# Editing a nanobody against an FeS cluster biogenesis protein

The surface this nanobody covers is a patchwork: a strand running into a glycine-rich loop, a short helical stretch with greasy side chains, and neighboring loops dotted with charges. It belongs to an FeS cluster biogenesis domain-containing protein. None of these binders has been made or assayed, so every structure and outcome here is computed.

The target, possibly one domain of a larger protein: MSVNISDFAAKQIAKILAGQPGKIALRISVEGGGCSGFSYKYDLVSENKEDDFIIKKDGAVVFIDSISLPFMEGAEIDFVDDLMGQSFQIHNPNARSSCGCGVSFSI

The starting nanobody: QVQLQESGGGLVQAGGSLRLSCKASGIIFSSYVMTWYRQAPGKERELVALIFTDGSAPTVDSVKGRFTISRDNVQNTVYLEMNNLKPEDTAVYYCNAANRRTGEQYWGQGTQVTVSS

Numbering is sequential along each chain and follows no antibody scheme. Replacements are always in the binder, and each design is built on and compared with the incumbent, the best design so far.

## F52Q and R100Y

With F52Q and R100Y, predicted binding is far weaker. In the starting binder, F52 in CDR2 lies against target V30, E31, G32 and F38. R100 in CDR3 forms a salt bridge with target D65, hydrogen bonds to S68 and the V30 backbone, and leans on I67. Glutamine gives up a flat nonpolar face and tyrosine a positive charge. Either loss could matter, and the variant has no reliable pose to inspect.

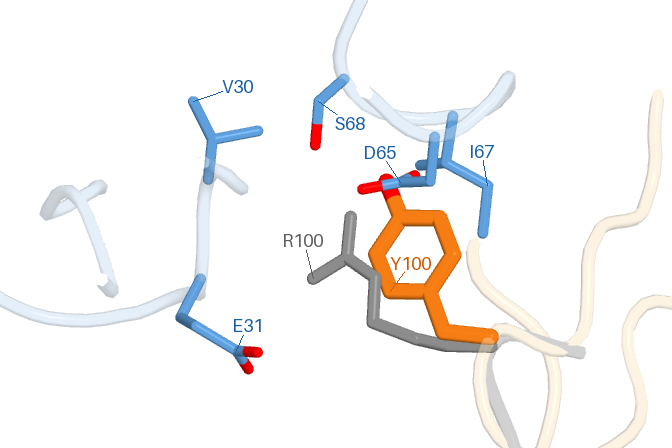
R100Y laid onto the incumbent's pose near target V30, D65 and S68, with the old side chain gray, the new one orange and target residues blue. In every panel, a dashed line is a polar contact in that particular model; the description keeps to bonds found in a majority of the models.

## F52K and R100P

The pair F52K and R100P also ranks much worse, with no dependable binding geometry. Lysine brings a flexible, charged chain to a partly nonpolar patch. Proline can reproduce none of the binder arginine's side-chain hydrogen bonds, and it constrains the CDR3 backbone.

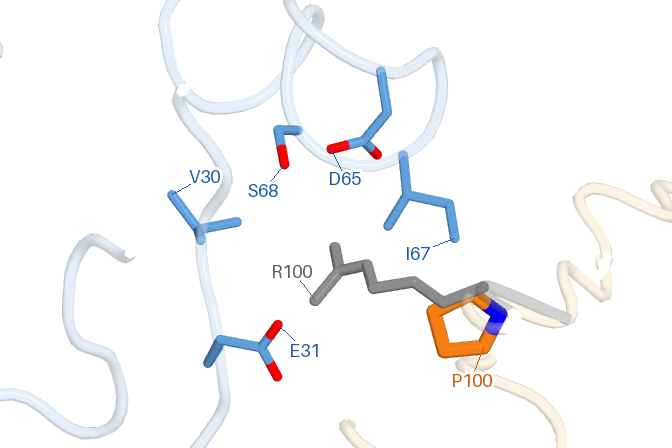
R100P overlaid on the incumbent's pose, with target V30, D65, I67 and S68.

## F52H and P58T

F52H and P58T are expected to hurt badly. Histidine keeps a ring, though a smaller and more polar one. Binder P58, also in CDR2, rests on target F38 and F71, and proline rings sit well against aromatic faces. The new placement is uncertain, but both replacements plausibly erode the packing around target F38.

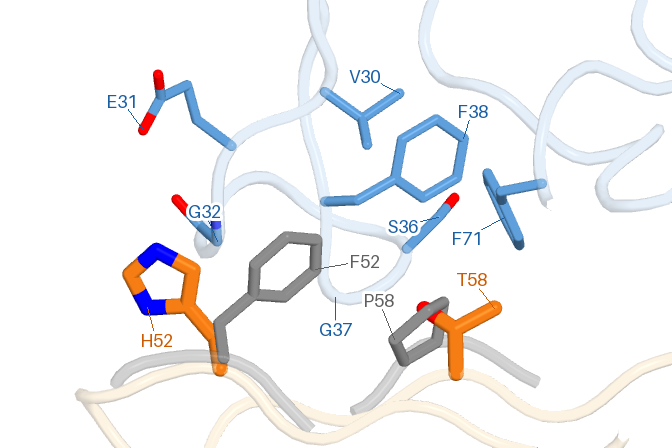
F52H and P58T placed on the incumbent's pose beside target V30, F38 and F71.

## S56G and R100P

Combining S56G with R100P has a strongly negative predicted effect. Binder S56 in CDR2 nestles against target G32 and G37 and hydrogen bonds to the G33 backbone. Glycine removes its hydroxyl while proline again removes the charge at binder position 100. No clear pose emerges, and the blame cannot be divided.

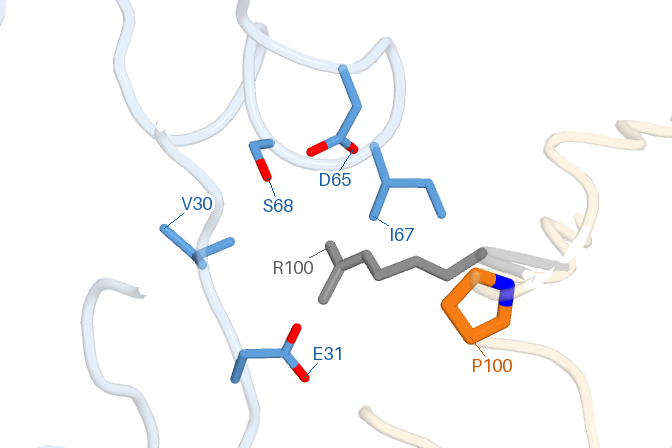
R100P superimposed on the incumbent's pose near target V30, D65 and S68.

## L50I and Q105E

The design with L50I and Q105E ranks worse. Binder L50 in CDR2 only grazes target I67, and Q105 in CDR3 only grazes target S66. One replacement moves a branch point and the other adds a negative charge. Such faint contacts do not explain why the pose becomes uncertain.

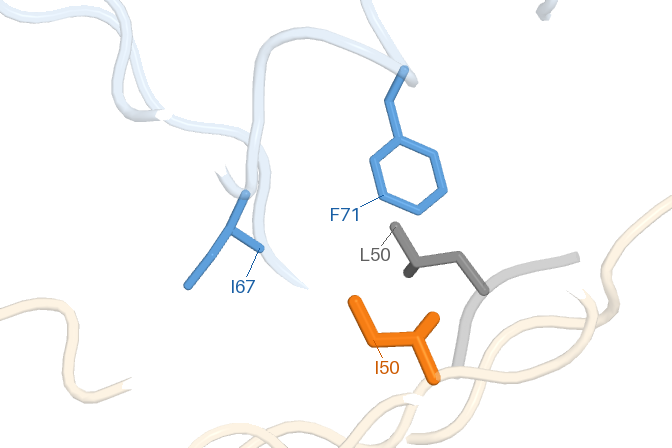
L50I with target I67 and F71.

## R100K and G103I

R100K together with G103I is expected to reduce affinity. Lysine keeps the charge but offers fewer hydrogen-bonding options than arginine. Isoleucine puts a branched, greasy group in CDR3 where glycine just brushed target D51. Without a trustworthy pose, either could be responsible.

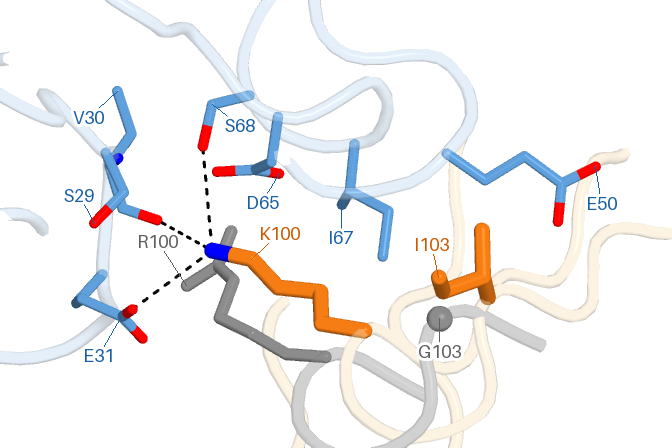
R100K and G103I, with target V30, E50, D65 and I67 among the residues drawn.

## A98G and R100K

With A98G and R100K, predicted binding is much stronger. Binder K100 keeps arginine's interactions with target V30, D65, I67 and S68, so lysine can do this job. Position 98 in CDR3 loses its methyl group and now scarcely reaches target I67. Meanwhile, binder Q105 settles onto I67, and P58 onto target G37.

Glycine may give the loop room or flexibility to seat better, although neither replacement is tested alone. Both carry forward in the new incumbent.

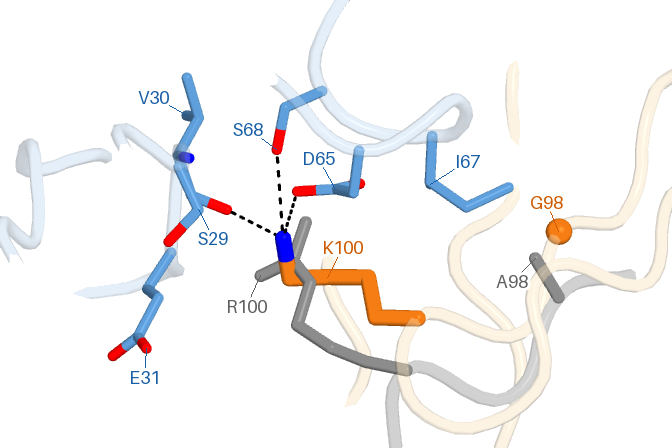
A98G and R100K beside target V30, D65, I67 and S68.

## G98N and G103Y

G98N plus G103Y ranks far below the new incumbent and yields no convincing pose. Both CDR3 glycines lie at the edge of contact, binder G98 by target I67 and G103 by target D51, S66 and I67. Larger side chains may crowd this area or change the loop's shape.

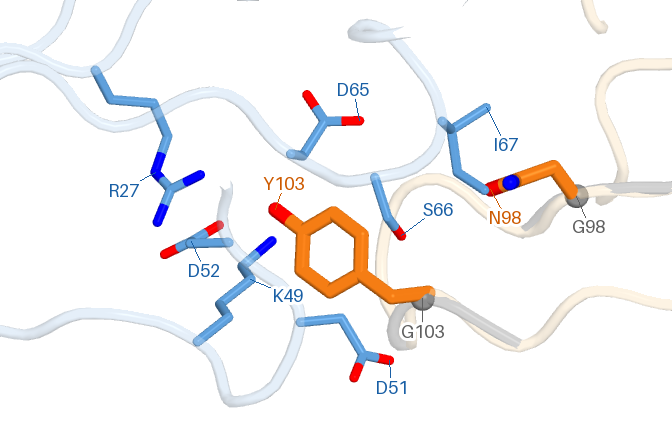
G98N and G103Y laid onto the incumbent's pose near target D51, S66 and I67.

## A57H and G98M

The predicted effect of A57H and G98M is sharply negative. Histidine adds bulk in CDR2, where alanine skims target G37. Methionine might seem a good partner for target I67, yet this design has no settled pose. Being near a hydrophobic residue need not mean there is room beside it.

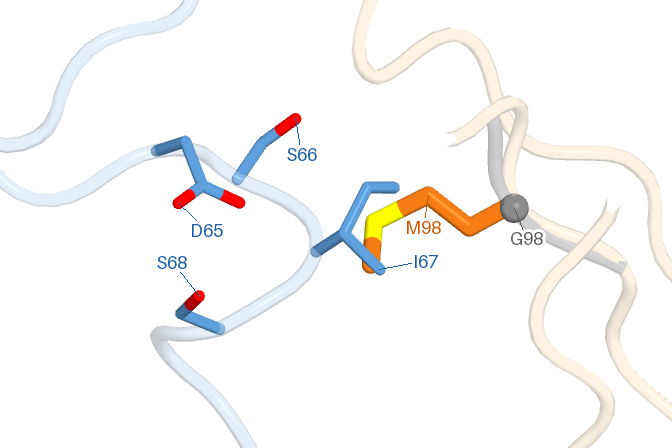
G98M overlaid on the incumbent's pose by target D65, S66, I67 and S68.

## D54V and G98D

D54V and G98D are expected to reduce affinity greatly, and the binding geometry is again unclear. Binder D54 in CDR2 sits against target G32, where valine would put a nonpolar branch beside exposed backbone. Aspartate at binder position 98 would bring a charge next to target I67 and toward an already acidic area.

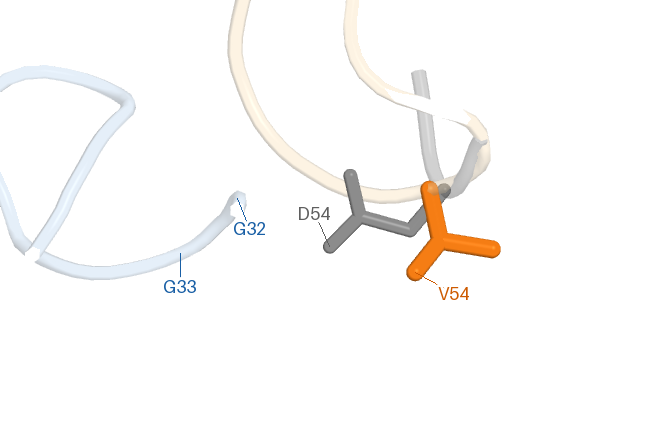
D54V placed on the incumbent's pose next to target G32 and G33.

## S56T and G98W

Predicted binding is far weaker with S56T and G98W, and no reliable pose is found. Threonine keeps the hydroxyl but adds a methyl against the target's glycine-rich loop. Tryptophan is the largest possible substitute for binder G98. Every side chain tried in place of that glycine accompanies a steep drop, suggesting little room there, though each comes with a second replacement.

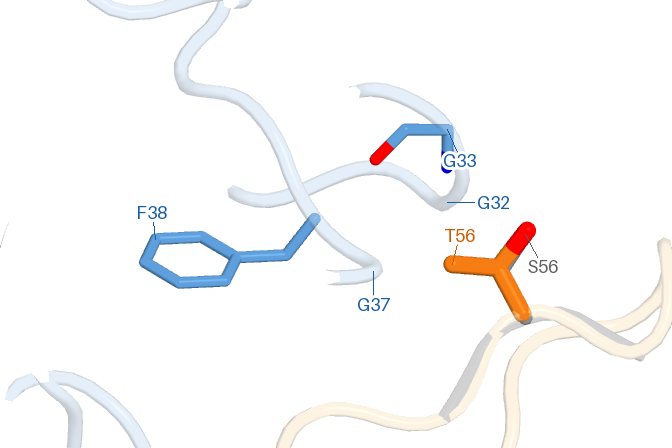
S56T superimposed on the incumbent's pose with target G32, G33, G37 and F38.

## L50Y and F52Y

Two tyrosines, L50Y and F52Y, rank much worse. Binder L50 is only lightly in touch with target F71 in the incumbent, and a ring may not fit that gap. F52Y adds just a hydroxyl, but burying one against target V30 to G32 and F38 could be costly without a partner. The uncertain pose leaves both explanations open.

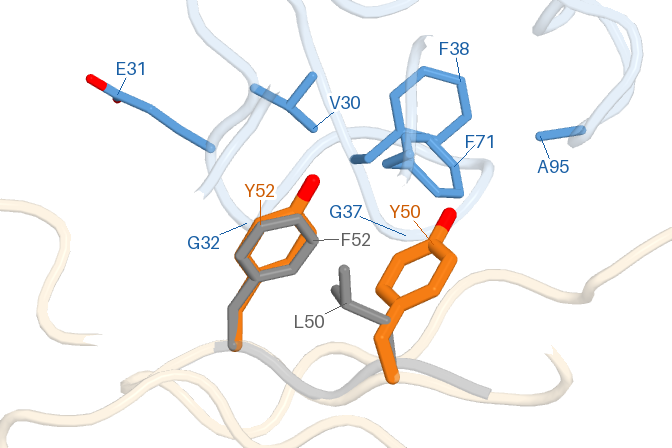
L50Y and F52Y laid onto the incumbent's pose near target V30, F38 and F71.

## S56A and R101K

S56A with R101K is expected to hurt considerably. This time the pose is readable. Binder A56 still sits against target G32 and G37, but the hydrogen bond to the G33 backbone is gone, and binder P58 slips off G37. Position 101 in CDR3 hardly reaches target K49 before or after.

The missing hydroxyl is the likelier cause: a glycine-rich loop offers mostly backbone to hold, and serine is small enough to get close to it.

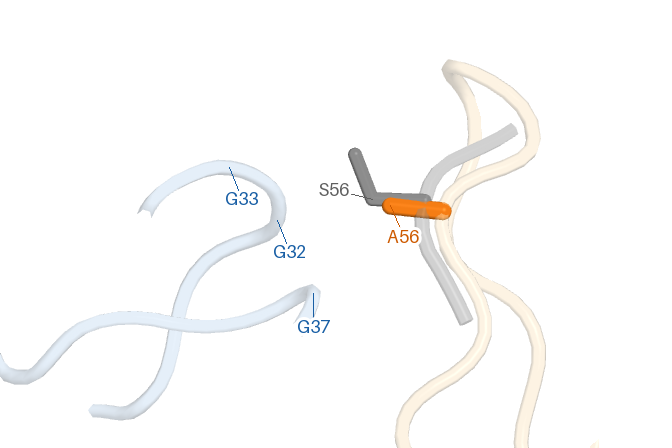
S56A beside target G32, G33 and G37.

## V33E and P58Y

For V33E and P58Y, the predicted effect is heavily negative. Binder E33 in CDR1 still meets target I67, now bringing a charge to a nonpolar contact. Y58 keeps target F38 and F71 but loses G37.

The changes spread. Binder framework residues Y37 and L47 leave target P70, and F52 leaves target F38. New contacts from binder K100 to target D65 and from R101 to target K49 apparently do not compensate. The larger ring may be levering the binder off the helical patch.

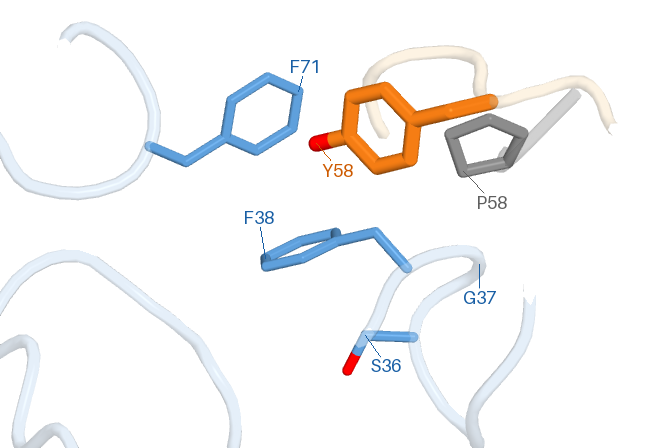
P58Y with target S36, G37, F38 and F71, the old binder laid onto the new pose.

## N99K and R101Y

N99K and R101Y are expected to enhance affinity. Binder R101 only skirted target K49, a like charge. Y101 lies against target R27, K49 and D65 and makes a backbone hydrogen bond with D51. A neutral ring can rest along long, charged side chains without repulsion, which may explain the gain.

Binder K99, like the asparagine before it, remains peripheral, though its charge may suit nearby target D51. There are costs: binder K100 trades its salt bridge with target D65 for packing and loses its hydrogen bond to S68, while Q105 leaves target I67. This design becomes the incumbent.

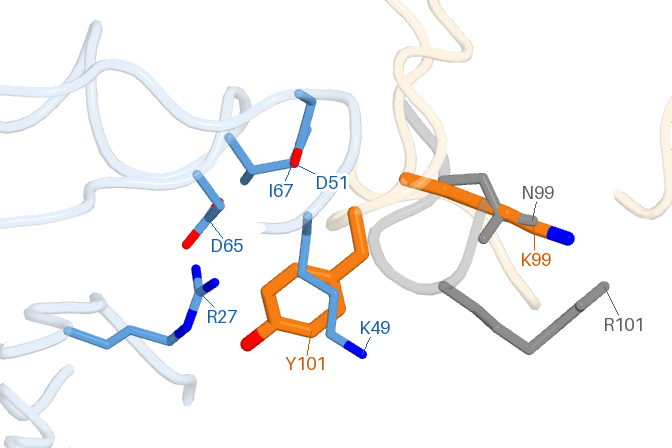
N99K and R101Y near target R27, K49, D51 and D65, the old binder laid onto the new pose.

## T59V and G103E

Adding T59V and G103E makes predicted binding stronger. Binder T59 in CDR2 brushed target S36, N94 and A95, whereas valine has no persistent contact. Binder E103 now lies against target E50 and D51, despite the like charge close by on E50. Binder L50 gains packing on target F71, while F52 loses target F38 and S56 loses G37.

These mixed contacts do not clearly explain the improvement. Both replacements are kept.

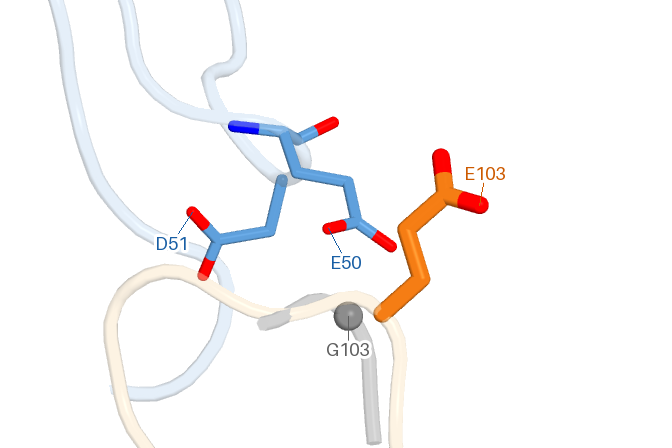
G103E next to target E50 and D51.

## The resulting nanobody

That last design is the best overall. It carries T59V, A98G, N99K, R100K, R101Y and G103E, ranks far better than the start, and has a confidently predicted interface.

Its sequence: QVQLQESGGGLVQAGGSLRLSCKASGIIFSSYVMTWYRQAPGKERELVALIFTDGSAPVVDSVKGRFTISRDNVQNTVYLEMNNLKPEDTAVYYCNAGKKYTEEQYWGQGTQVTVSS

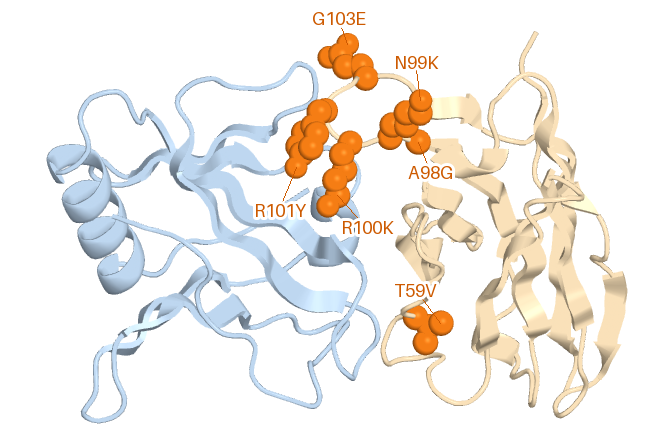
The final complex, with the target pale blue, the binder pale orange and side chains that differ from the start as orange spheres.

## What this target wants

The predictions favor compact, nonpolar packing around the helical stretch. Binder V33 covers target I67, Y37 and L47 meet P70, and L47, L50 and P58 gather on F71. Along the strand and glycine-rich loop, they favor phenylalanine at binder position 52 and serine at 56, whose hydroxyl appears to hold the target G33 backbone. Framework D61 adds backbone hydrogen bonds with target N94 and R96 and a salt bridge to R96, though it is never varied.

In CDR3, the favored arrangement is glycine at 98, a long positive side chain at 100 and tyrosine at 101. In the final model, binder K100 hydrogen bonds to the target V30 backbone and pairs with E31, while Y101 spreads over target R27, K49 and D65. The case for binder V59, K99 and E103 is less clear.

The predictions disfavor bulk at binder position 98, removal of the charge at 100 or the hydroxyl at 56, more polar substitutes for F52, and replacement of P58. Because every design changes two residues, these preferences are inferences from pairs.